Scientist: The target is L-2-amino-thiazoline-4-carboxylic acid hydrolase from Methanomicrobiaceae, possibly a single domain of it: MVQQLQREIPAEKRWDIATRCSDMMPFVYSQAFRKIAPERQEEINKAETEIWREFGKRQGDIAKSIGYPVSSATEVAKTFNEISRTILGPQLQCRITQEKGDSVTIITEQCPMATNTERFGAEARHTCELCNAYGKASIESLNPKYHISSERHMCMGDSSCQMTIKKT

The starting design is a 79-residue minibinder: MSSEDKRKLEYAKYAAFILFGSFISDPDVLDSFAEDLDNAKDIEEIRAVMEEYYNRYLPGIQSIVSLEYFMDNVKDIMN

How does it sit?

Colleague: The structures and binding effects here all come from computation, not measurement. Binder helix 1 lies along target Val2, Ile9, Ile17 and Cys21. A binder loop reaches target Val28, Ala32, Lys35 and Phe120, while helix 4 meets target Arg20, Met24 and Arg119. This is our first reference, the best design so far, on which new mutations are made.

Scientist: Binder Val65 touches target Phe120, and binder Asp72 pairs with target Arg119. Binder Tyr69 contacts both partners and target Met24, and hydrogen-bonds to target Asn116. What does Val65→Ala + Tyr69→Trp + Asp72→Asn do to the strength of the complex?

Colleague: It is predicted to weaken it greatly. No reliable pose emerges. All three mutations disturb the same patch, so none can be singled out.

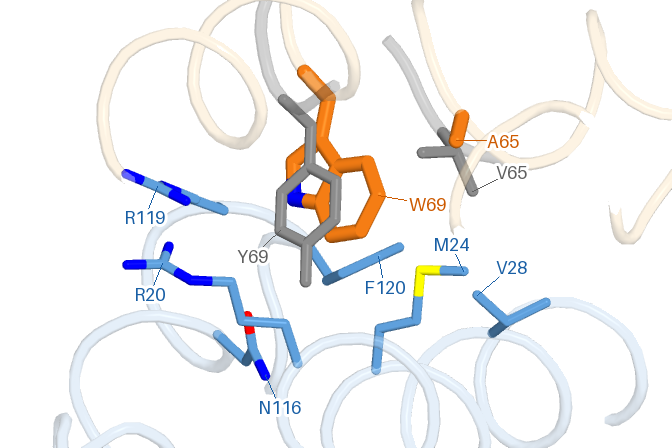
Tyr69→Trp and Val65→Ala, with old side chains gray and new ones orange, near target Met24, Asn116, Arg119 and Phe120 in blue. Throughout, dashed lines are the polar contacts of just the one model drawn; the text counts only contacts that most of the models share.

Scientist: Binder Ile64 rests on target Val28 and Ala32, Val65 on target Phe120, and Phe70 on target Met24. How does Ile64→Thr + Val65→Ala + Phe70→Ile fare against the reference?

Colleague: It fares worse in the prediction. Of those contacts, only the one with target Val28 survives, and binder Ser63 loses its backbone hydrogen bond to target Lys35. The smaller side chains probably reach less well.

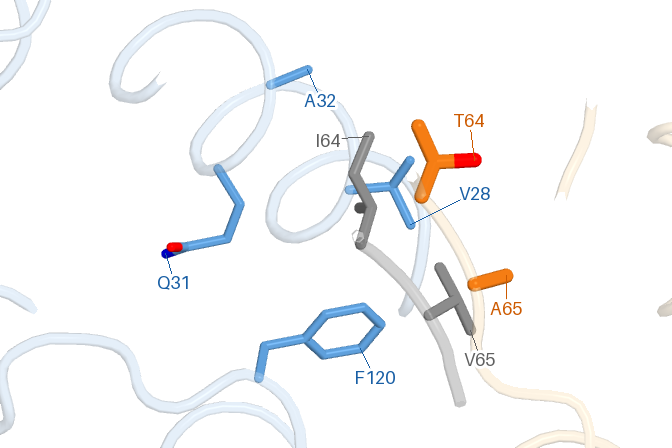
Ile64→Thr and Val65→Ala beside target Val28, Ala32 and Phe120.

Scientist: Binder Tyr11 lies against target Ile9, Pro10 and Lys13, Asp38 against target Leu5, and Val65 against target Phe120. Does Tyr11→Asp + Asp38→Leu + Val65→Tyr gain or lose affinity?

Colleague: It loses much of its predicted affinity, and its placement becomes uncertain. Trading a packed ring for a short carboxylate may contribute.

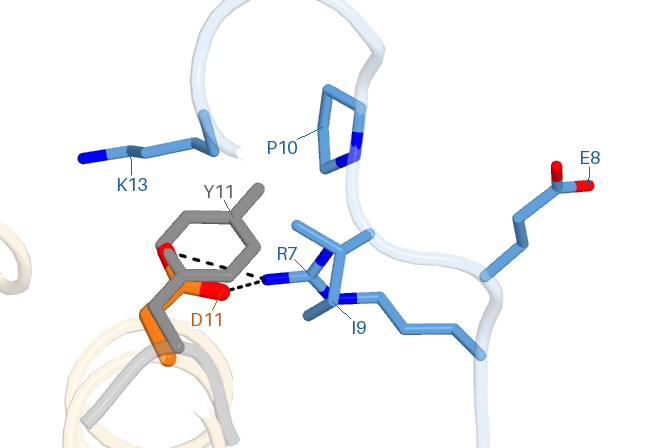
Tyr11→Asp beside target Ile9, Pro10 and Lys13.

Scientist: Binder Tyr69 sits among target Met24, Asn116, Arg119 and Phe120. How does Tyr69→Asp alone compare with the reference?

Colleague: Its computed affinity falls far short. The aspartate touches only target Arg119, and binder Asp72 loses its salt bridge there. Tyrosine seems to tie this patch together, offering both a broad ring and a hydrogen bond.

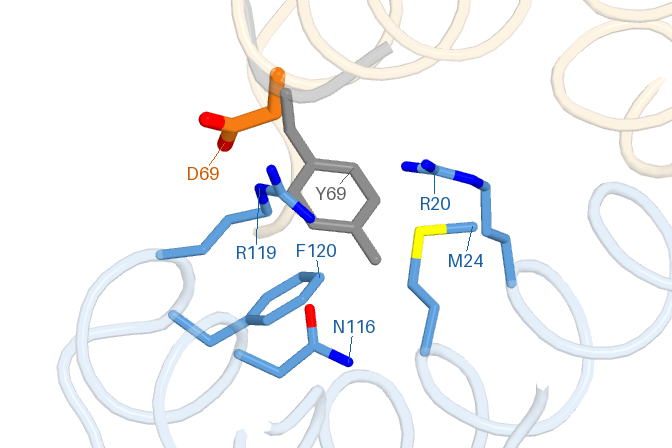
Tyr69→Asp among target Met24, Asn116, Arg119 and Phe120.

Scientist: Binder Ala15 touches target Ile17, and Ile64 covers target Val28 and Ala32. Is Ala15→Ser + Ile64→Leu worse at binding?

Colleague: Yes, it is predicted to be worse. Serine keeps its contact, while leucine shifts to target Gln31, Ala32 and Lys35. Binder Tyr69 also loses packing with target Asn116, and binder Ile77 with target Asp16. Leucine's different branching may matter, as may serine's polarity.

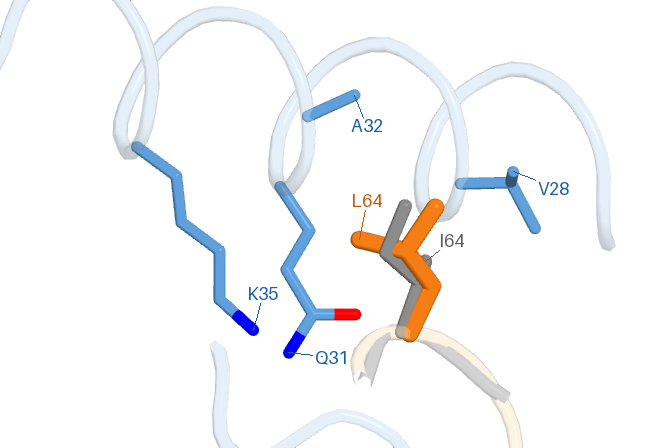
Ile64→Leu near target Val28, Gln31, Ala32 and Lys35.

Scientist: Binder Ile77 nestles against target Asp16, Ile17 and Arg20, with a backbone hydrogen bond to target Lys13. What is the impact of Ile77→Asp?

Colleague: Modelled binding strength decreases sharply, leaving no dependable pose. A carboxylate probably sits poorly against greasy Ile17 and negative Asp16 on the target.

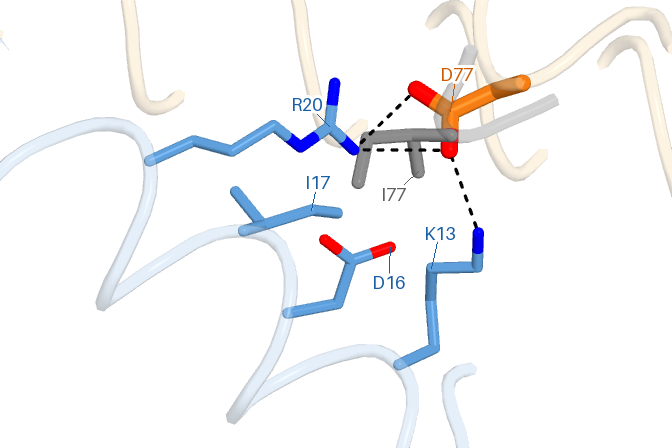
Ile77→Asp beside target Lys13, Asp16, Ile17 and Arg20.

Scientist: Binder Ala15 meets target Ile17, Asp38 meets target Leu5, and binder Glu68 has no consistent partner. What does Ala15→Ile + Asp38→His + Glu68→Trp do to the complex?

Colleague: It weakens it severely in the prediction. The binder cannot be placed with confidence, so contacts offer no explanation, though isoleucine might crowd a space that fits alanine.

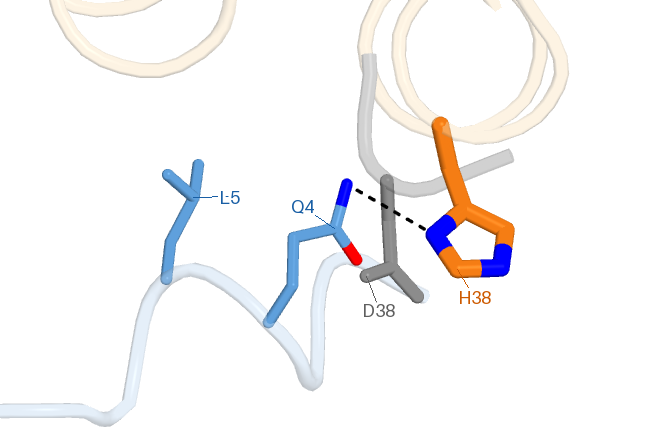
Asp38→His near target Gln4 and Leu5.

Scientist: Binder Phe70 leans on target Met24. How does Phe70→Leu fare?

Colleague: It fares better in predicted binding and becomes the reference. Leucine touches the same methionine, so that contact alone doesn't explain the gain. A smaller, flexible hydrophobic side chain may simply settle more comfortably.

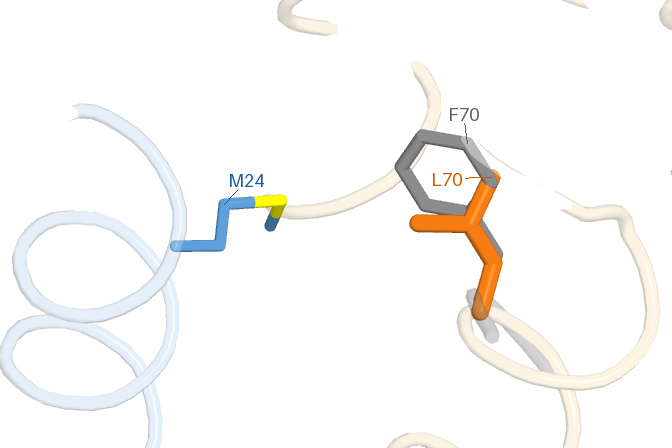
Phe70→Leu beside target Met24.

Scientist: Binder Tyr11 still covers target Ile9, Pro10 and Lys13, and Asp72 pairs with target Arg119. Does Tyr11→Glu + Asp72→Lys gain or lose affinity?

Colleague: It is predicted to lose a great deal. Glutamate gives up target Pro10, and lysine only grazes target Arg119. Packing also disappears between binder Leu19 and target Met24, and between binder Tyr69 and target Asn116. Both the missing ring and the reversed charge are plausible causes.

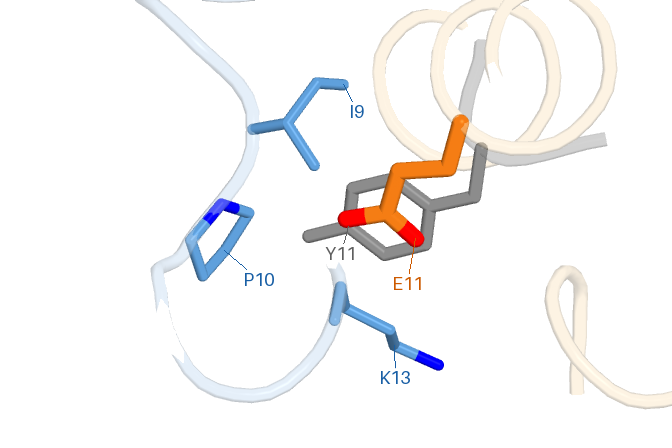
Tyr11→Glu beside target Ile9, Pro10 and Lys13.

Scientist: Binder Leu19 contacts target Arg20, Cys21 and Met24. Binder Ser66 brushes target Arg119, beside the patch filled by binder Tyr69. How does Leu19→Met + Ser66→Asp + Tyr69→Glu compare?

Colleague: It falls far below the reference in expected affinity, with no trustworthy pose. That echoes the earlier acidic replacement of Tyr69, although the other mutations may contribute.

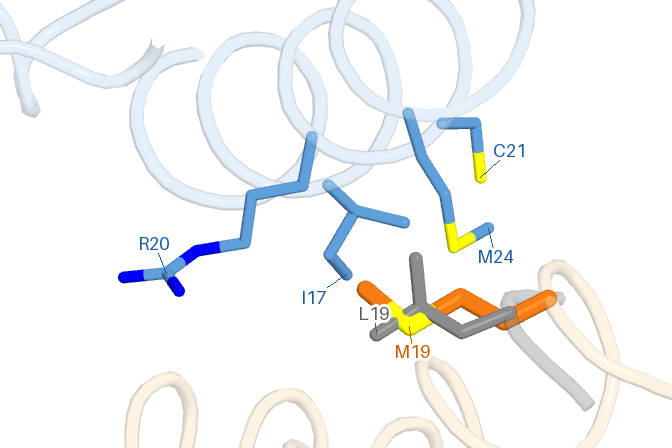
Leu19→Met near target Ile17, Arg20, Cys21 and Met24.

Scientist: Binder Ile64 sits on target Val28 and Ala32, and Asp76 forms a salt bridge with target Arg20. Is Ile64→Met + Asp76→Leu worse at binding?

Colleague: Yes, worse as modelled. Methionine keeps only target Ala32, leucine touches target Arg20 without pairing its charge, and binder Ile77 loses target Asp16. Either mutation could be responsible.

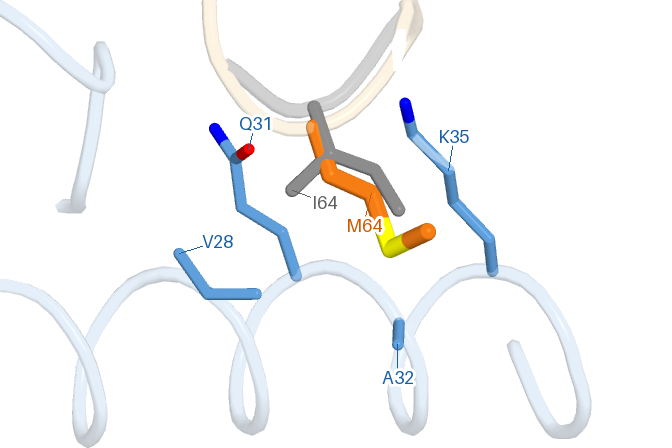
Ile64→Met near target Val28, Gln31, Ala32 and Lys35.

Scientist: What is the impact of Asp76→Leu alone, replacing that partner of target Arg20?

Colleague: Predicted binding strength decreases. Leucine again lies against the arginine, and binder Ile77 again loses target Asp16. Nonpolar contact apparently cannot replace the salt bridge.

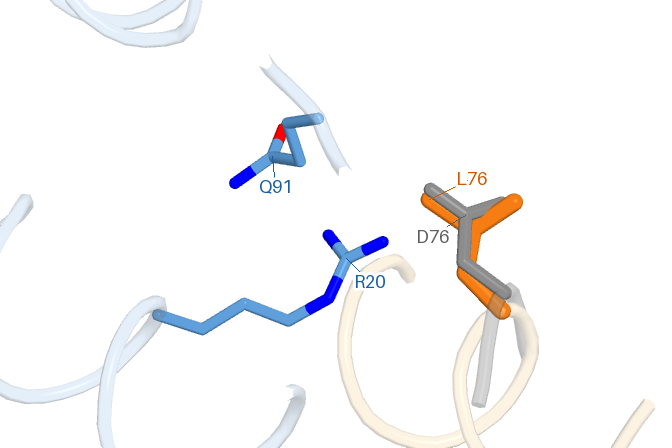
Asp76→Leu near target Arg20 and Gln91.

Scientist: In the reference, binder Ser63 only skims target Lys35. What does Ser63→Trp do to the complex?

Colleague: It is computed to weaken it. Tryptophan contacts target Ala32 and Lys35, with a backbone hydrogen bond to the latter. However, binder Ile64 loses target Ala32, and binder Phe23 loses target Val28. The large ring seems to gain contacts at other residues' expense.

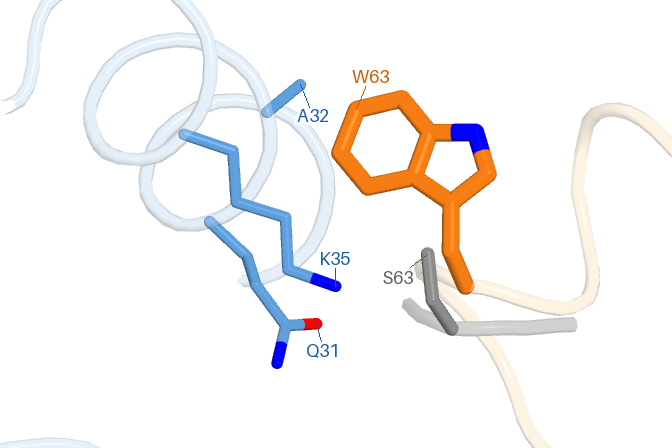
Ser63→Trp beside target Gln31, Ala32 and Lys35.

Scientist: Binder Tyr14 touches target Leu5, Ile9 and Ile17, Asp38 grazes target Gln4, and Ile77 meets target Lys13, Asp16, Ile17 and Arg20. Does Tyr14→Asn + Asp38→Asn + Ile77→Phe gain or lose affinity?

Colleague: It loses predicted affinity. Binder Asn14 hydrogen-bonds to the backbone of target Leu5 but leaves target Ile17, and binder Asn38 hardly reaches that leucine. Phenylalanine keeps isoleucine's neighbours without the backbone hydrogen bond. Binder Leu19 and Leu70 both lose target Met24, so thinner hydrophobic packing may be the cost.

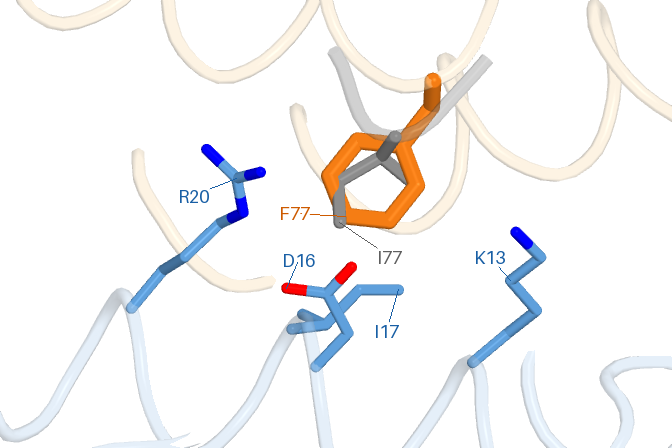
Ile77→Phe beside target Lys13, Asp16, Ile17 and Arg20.

Scientist: Binder Tyr11 rests on target Ile9, Pro10 and Lys13, while binder Phe20 makes no lasting target contact. How does Tyr11→Trp + Phe20→Gln compare?

Colleague: It outperforms the reference in predicted affinity, and both mutations carry forward. Tryptophan keeps the same partners, glutamine still has none, and binder Ile18 gains target Cys21. The broader ring may cover this patch better, but neither mutation is isolated.

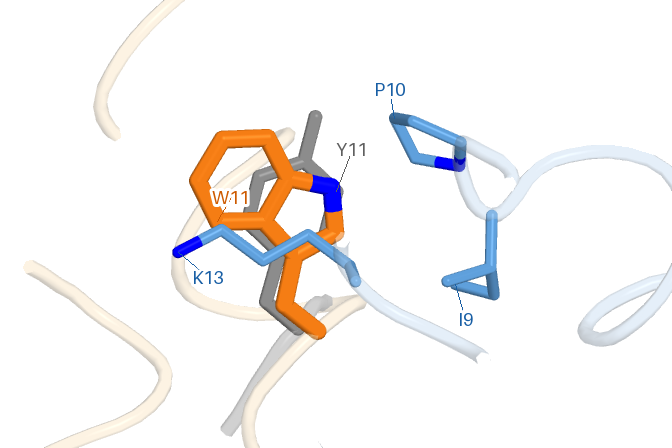
Tyr11→Trp beside target Ile9, Pro10 and Lys13.

Scientist: Binder Phe23 now touches target Met24, Met25 and Val28, Ser63 hydrogen-bonds to target Lys35, and Ile77 keeps its site around target Ile17. Is Phe23→Leu + Ser63→Asp + Ile77→Phe worse at binding?

Colleague: No, it is predicted to be better, and becomes the reference. Aspartate forms a salt bridge with target Lys35, while leucine only brushes the old partners. Phenylalanine lies against target Lys13, Asp16, Ile17 and Arg20 without the backbone hydrogen bond, and binder Leu70 loses target Met24. The new charge pair may outweigh those losses. Ile77→Phe also appears in a losing design, so its own effect is unresolved.

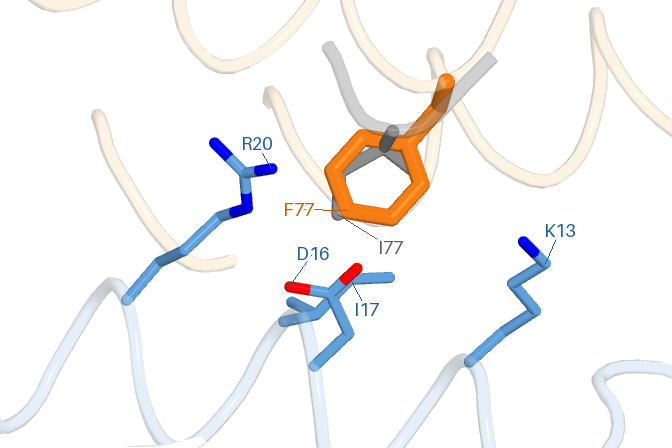
Ile77→Phe among target Lys13, Asp16, Ile17 and Arg20.

Scientist: Binder Asn73 hydrogen-bonds to target Arg20. What is the impact of Asn73→Ala?

Colleague: Computed binding strength decreases steeply, and no convincing pose remains. Alanine's side chain cannot make that bond, which may hold the arginine in place for binder Asp76.

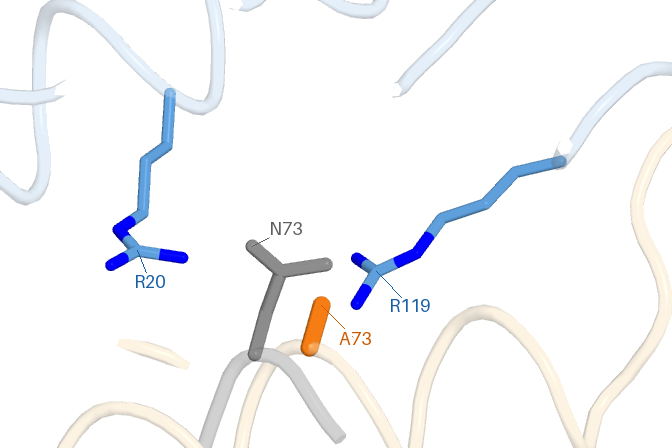
Asn73→Ala near target Arg20 and Arg119.

Scientist: Which design is best overall?

Colleague: The one carrying Tyr11→Trp + Phe20→Gln + Phe23→Leu + Ser63→Asp + Phe70→Leu + Ile77→Phe. It is predicted to bind far better than the start, with a confidently modelled interface: MSSEDKRKLEWAKYAAFILQGSLISDPDVLDSFAEDLDNAKDIEEIRAVMEEYYNRYLPGIQDIVSLEYLMDNVKDFMN

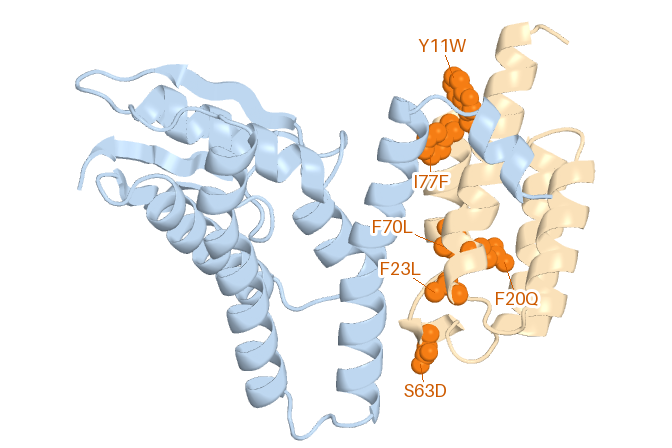
The final complex, with the target pale blue, the binder pale orange and the mutated side chains as orange spheres.

Scientist: What does this target want from a binder?

Colleague: The predictions favor hydrophobic packing alongside polar partners for the target's positive charges. On binder helix 1, that means an aromatic ring at 11 over target Ile9, Pro10 and Lys13, with binder Tyr14, Ala15, Ile18 and Leu19 around target Ile17 and Cys21. In the binder loop, they favor keeping the branched Ile64 and Val65, and possibly an aspartate at 63 for target Lys35.

On binder helix 4, they favor Tyr69 in the patch around target Phe120, leucine over phenylalanine at 70, and a bulky hydrophobic residue at 77. Target Arg20 is best served by binder Asn73 and Asp76 together, and target Arg119 probably by binder Asp72.

Single mutations argue against aspartate at binder positions 69 or 77, tryptophan at 63, and removing either polar partner of target Arg20. Acids at 11 and replacements at 64, 65 or 72 also look unfavorable, though that evidence comes only from combined mutations.